# Fitting a helical minibinder to a Streptomyces recombinase

This site poses a problem of mixed chemistry. Its helices expose greasy methionine, leucine, valine and phenylalanine side chains among arginines, a lysine and a glutamate. A binder has to cover the nonpolar surface without burying unpaired charges.

The target, a Streptomyces recombinase or possibly one domain of it: MLQVNPKMLPRLAEVEKNLALRRERAEEKQWLGEIEGIDMTLTFVRTKQADSARPACSHPPGWPVGD

The starting binder, 80 residues long: MSIEEIFEKIFDIVIKSGDPEVFEKVLRELISAVEKNKELIEKLIKALPKIMEKVDDDELFVVLIEGYIKLLEKLNEFKD

Nothing is measured in the lab: every structure and every effect described here is computed.

The binder meets the site mainly through its third and fourth helices. Every replacement is a binder residue, and each design is built on and compared with the current lead, initially the starting binder.

## K38P+P49I+I65T+N76D

The K38P+P49I+I65T+N76D variant is predicted to bind the target better. Binder I49 extends proline's contact with target M40 to G37, and D76 adds a salt bridge to target R22 despite the like charge of nearby E34. The smaller T65 keeps target V15 but gives up T41 and V45, while position 38 stays outside the interface. No single replacement can be credited, and all four enter the current lead.

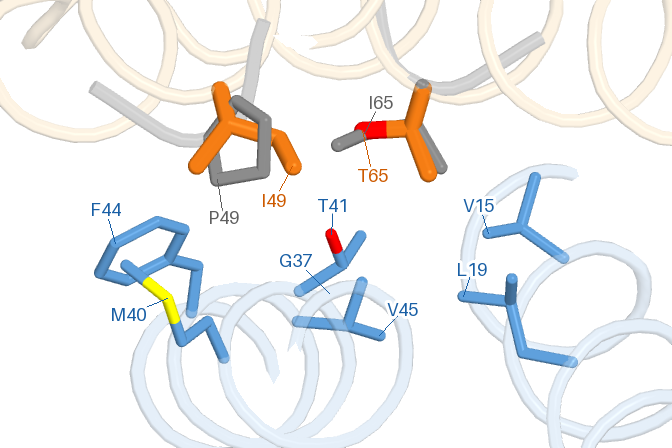
I65T and P49I near target V15, G37, M40, T41 and V45, with old side chains gray, new ones orange and target residues blue. Here and below, any dashes link polar atoms that lie close in one sampled model; only those that persist from model to model count as bonds in the text.

## Y68Q

Introduced into this binder, Y68Q is a neutral change for predicted binding. In the fourth helix, tyrosine lies against target L19, I38 and T41 and hydrogen-bonds to the backbone of G37 and I38. Glutamine retains only T41, now with a hydrogen bond. That bond and new contacts from binder T65 and L75 may offset the missing ring. The current lead keeps tyrosine.

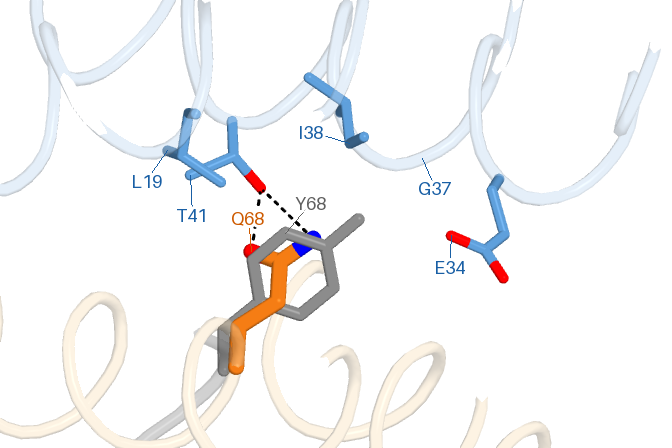
Y68Q beside target L19, G37, I38 and T41.

## D56T+E59I+F61H+E66Q

D56T+E59I+F61H+E66Q on the target: probable impairment in the prediction. Binder F61 spans target L12, F44, V45 and K48, whereas the smaller, more polar histidine loses L12 and V45, a plausible cost. Binder Q66 trades the salt bridge to target R11 for a hydrogen bond. Positions 56 and 59 keep their partners, and the set is dropped.

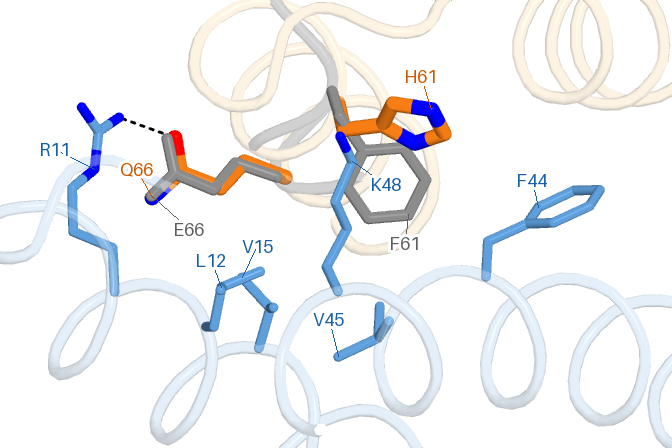
F61H and E66Q with target R11, L12, V15, F44, V45 and K48.

## V62L+Y68W

In the V62L+Y68W variant, modelled recognition of the target is far poorer. Binder L62 meets target M8, R11 and L12 just as valine does. W68 still covers target L19, I38 and T41 but loses the backbone hydrogen bonds. Since glutamine also loses them without penalty, added bulk is the likelier cause, at either position or both. Neither replacement is kept.

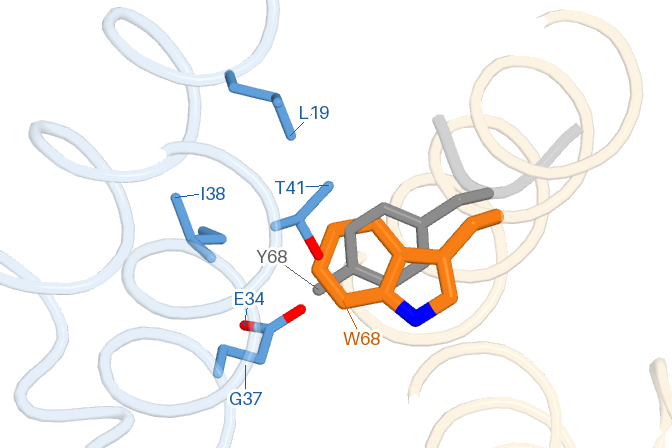
Y68W among target L19, G37, I38 and T41.

## V62M+E66Q

When V62M+E66Q is applied, computed binding should persist essentially unchanged. Flexible methionine keeps valine's contacts with target M8, R11 and L12, so this position can take a longer side chain. Binder Q66 only grazes target R11, suggesting that the salt bridge is dispensable here. The current lead stands.

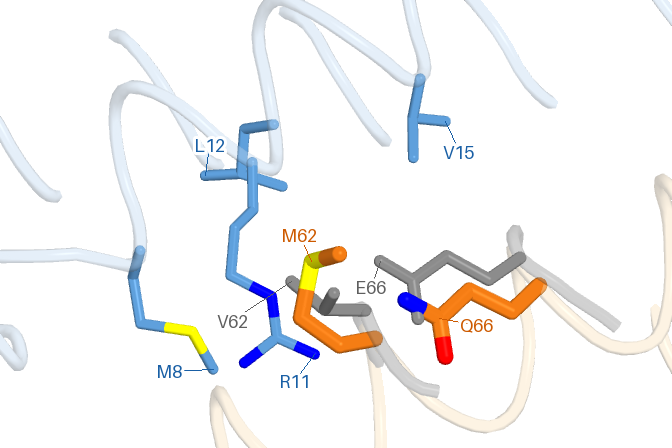
V62M and E66Q facing target M8, R11, L12 and V15.

## D58L

The D58L variant is expected to bind the target better. Near the start of the fourth helix, aspartate hydrogen-bonds to the backbone of target V4 and N5. Leucine instead settles against target M8 and L9, and binder V55 gains a backbone hydrogen bond to target K48. Covering greasy side chains probably repays more than exposed hydrogen bonds that compete with water. This lone replacement joins the current lead.

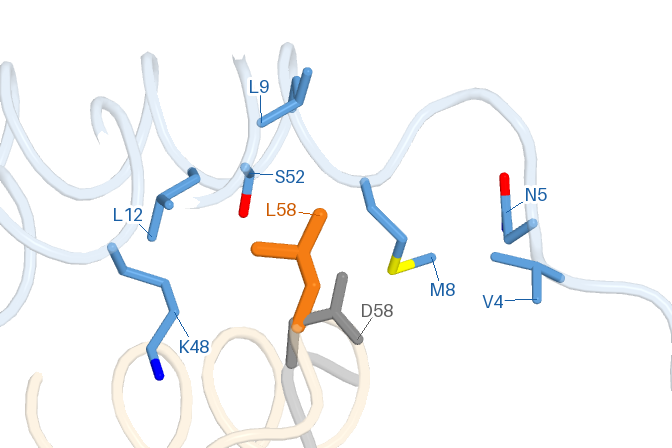
D58L near target V4, N5, M8, L9 and K48.

## E53Q+L58K+E73F+K79L

Introduced into this binder, E53Q+L58K+E73F+K79L is a predicted setback for binding. Binder K58 leaves target M8 and L9 for K48, D51 and S52, while L79 keeps target W31 but cannot form the salt bridge to E34. Either loss could matter. Binder Q53 stays on target F44, and F73's added contact with target R22 does not rescue the design, which is set aside.

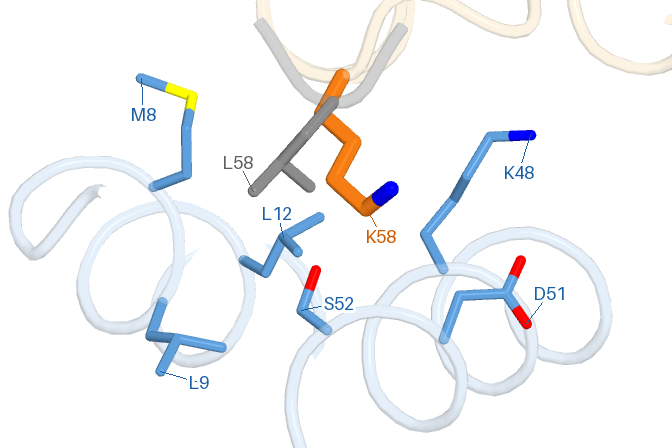
L58K with target M8, L9, K48, D51 and S52.

## E59M+F61W+E66D+D76K

E59M+F61W+E66D+D76K on the target: severe impairment, as computed. The binder cannot be placed reliably, so only the old contacts offer clues. Tryptophan may crowd the space that binder F61 fills between target L12, F44 and V45, and K76 would put a positive charge beside target R22. The current lead is unchanged.

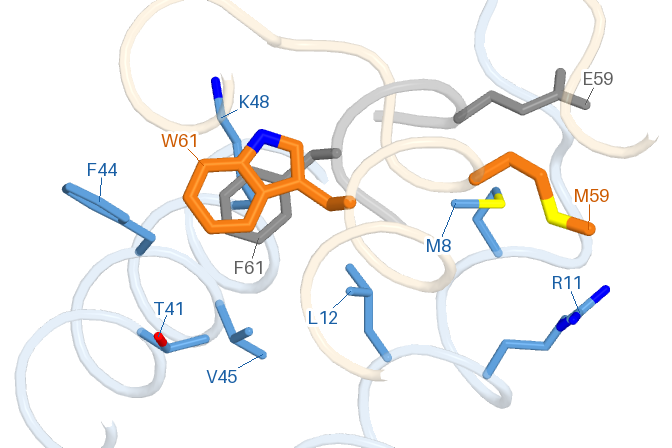
F61W and E59M with target M8, L12, F44, V45 and K48.

## E73V

In the E73V variant, predicted recognition of the target is intact. Glutamate and valine both merely brush target R22, whose salt bridge in the current lead comes from binder D76. Little seems to depend on the charge at 73, and glutamate stays.

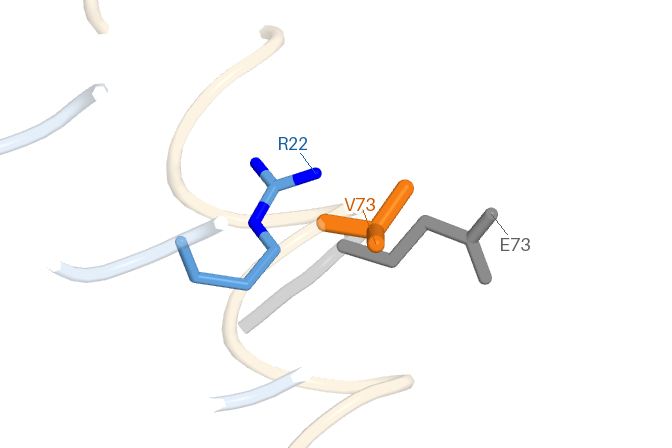
E73V next to target R22.

## E53P+D80S

When E53P+D80S is applied, binding should strengthen, according to the prediction. In the third helix, proline touches target F44 as glutamate does. At the binder's tip, serine gives up aspartate's faint contact with target K29 and W31. The contacts do not explain the gain, though an uncharged ring may suit the aromatic neighbor. Both replacements pass into the current lead.

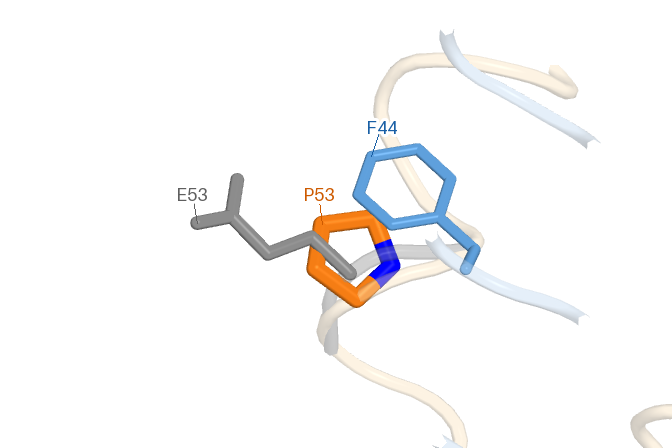
E53P beside target F44.

## D56E+E59L+Y68F+L75Q

The D56E+E59L+Y68F+L75Q variant is predicted to bind the target about as well. Binder F68 keeps target L19 and T41 without the hydroxyl's hydrogen bonds, further evidence that those are optional. Binder E56 preserves the backbone bond to target K48, L59 stays on target M8, and position 75 remains marginal. None is carried forward.

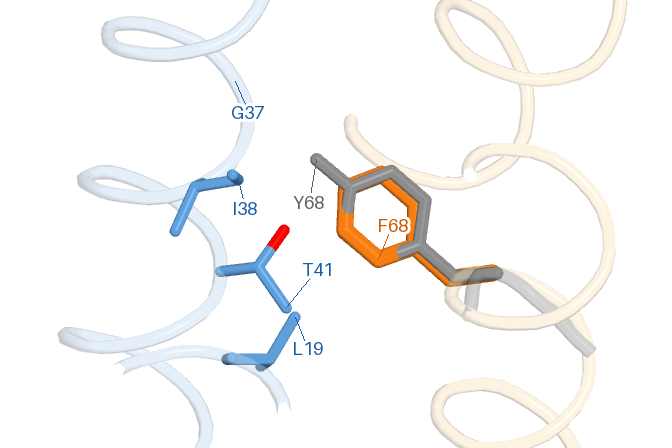
Y68F with target L19, G37, I38 and T41.

## E5R+F61G+V62I+K79R

Introduced into this binder, E5R+F61G+V62I+K79R is a setback for modelled binding. Glycine strips away the ring at 61, leaving only a trace of contact with target F44, and binder L58 loses target L9 and K48. This is the likeliest cause, although binder R79, while still paired with target E34, nears the like-charged R25. Binder I62 keeps valine's partners and R5 lies outside the interface. The current lead holds.

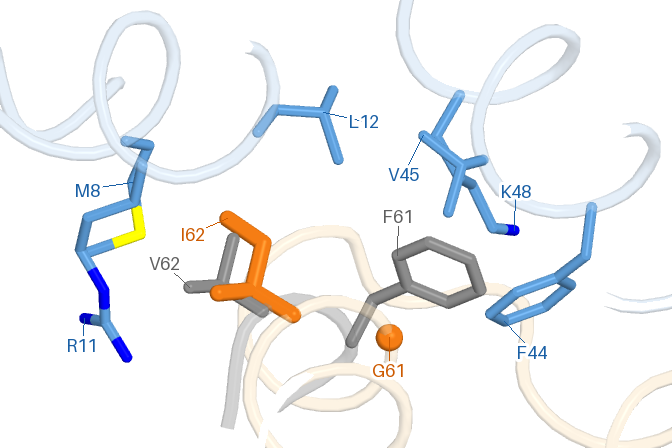
F61G and V62I opposite target M8, L12, F44, V45 and K48.

## M52L

M52L on the target: probably a wash for computed binding. Both side chains rest against target T41 and F44 from the third helix, so either aliphatic shape appears adequate. Methionine is retained.

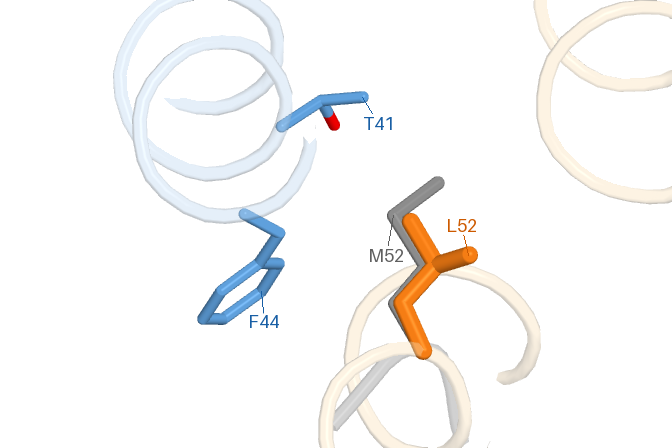
M52L against target T41 and F44.

## D12E+E39A+K46R+E59I

In the D12E+E39A+K46R+E59I variant, predicted recognition of the target is better. Only position 59 is at the interface, where isoleucine takes over glutamate's contact with target M8. A nonpolar partner plausibly suits methionine, but E59I also appears in a poorer design and E59L in a neutral one, so the cause is unresolved. The current lead takes all four.

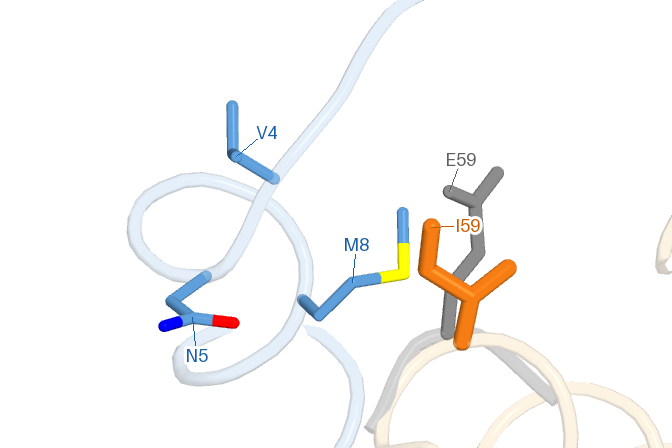
E59I near target V4, N5 and M8.

## L58Y+V62K+E66D+K79Q

When L58Y+V62K+E66D+K79Q is applied, modelled binding should weaken sharply. The binder docks differently: Y58 leaves target L9 and K48 for N5, K7 and R11, and K62 loses target M8 and L12. A lysine facing nonpolar surface and target R11 is a likely irritant. Binder D66 keeps its salt bridge to target R11, while Q79 loses the one to target E34. The set is discarded.

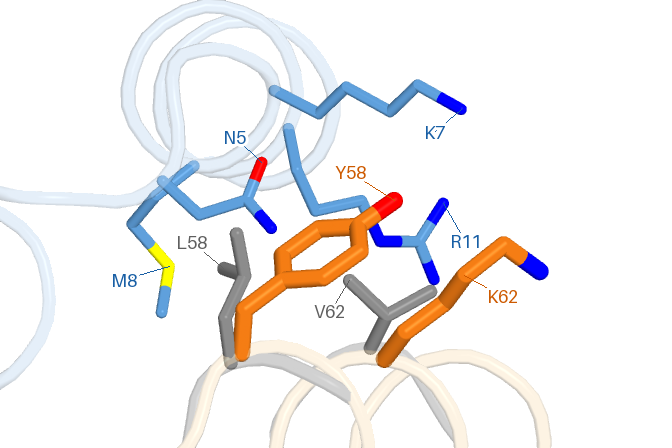
L58Y and V62K near target N5, K7, M8 and R11, with the old binder overlaid on the new pose.

## I49F+V62W+L72Y+K79T

The I49F+V62W+L72Y+K79T variant is predicted to bind the target far worse. No dependable docked arrangement emerges. Aromatic rings replace aliphatic side chains that fit against target G37 and M40 (position 49), M8 and L12 (62), and R22 and I38 (72), so crowding is a reasonable guess. Threonine also removes the charge that pairs with target E34. Nothing is adopted.

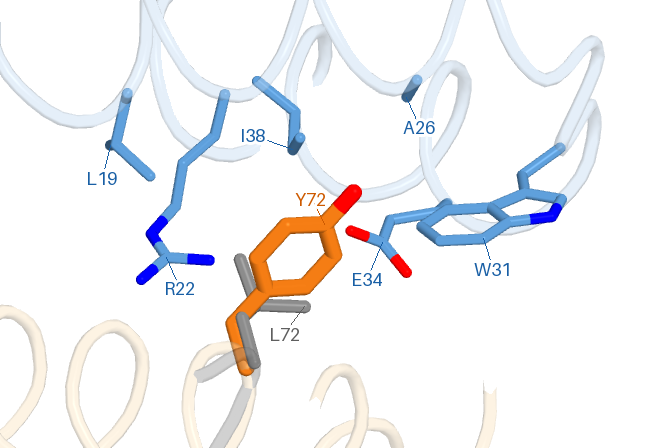
L72Y near target R22, W31, E34 and I38, with the variant overlaid on the earlier design's pose.

## The resulting binder

The best design overall combines K38P+P49I+I65T+N76D, D58L, E53P+D80S and D12E+E39A+K46R+E59I. It is predicted to bind far better than the start, with a confidently modelled interface.

Its sequence: MSIEEIFEKIFEIVIKSGDPEVFEKVLRELISAVEKNPALIEKLIRALIKIMPKVDDLILFVVLTEGYIKLLEKLDEFKS

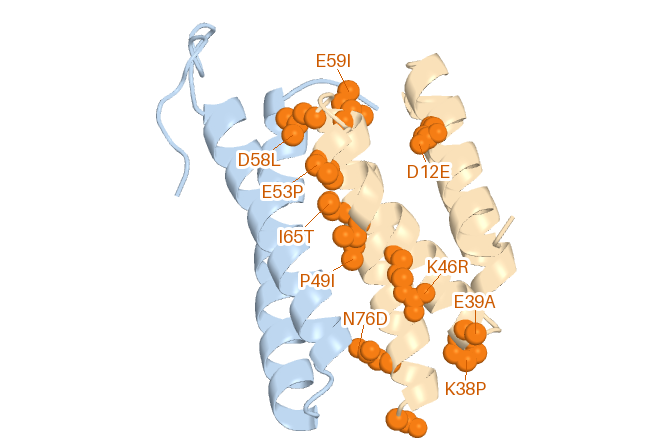
The final complex, with the target pale blue, the binder pale orange and side chains that differ from the start as orange spheres.

## What this target wants

The predictions favor a nonpolar start to the binder's fourth helix. Leucine at 58, covering target M8 and L9, is the only gain traced to a single replacement. Phenylalanine at 61 bridges target L12, F44 and V45, and every design that changes it fares worse, though always alongside other replacements. Position 62 suits valine or methionine.

Farther along, binder Y68, I69 and L72 cover target V15, L19, I38 and T41, with 68 also accepting glutamine or phenylalanine. From the third helix, I49 meets target M40, while P53 and methionine or leucine at 52 meet target F44.

Among the charges, the predictions favor keeping binder D76 opposite target R22 and K79 opposite target E34, although neither is tested alone. The glutamates at 66 and 73 look negotiable. Avoid lysine at 58 or 62 and extra aromatic bulk at 58, 61, 62, 68 or 72: each appears only in poorer designs, although none is isolated as the cause.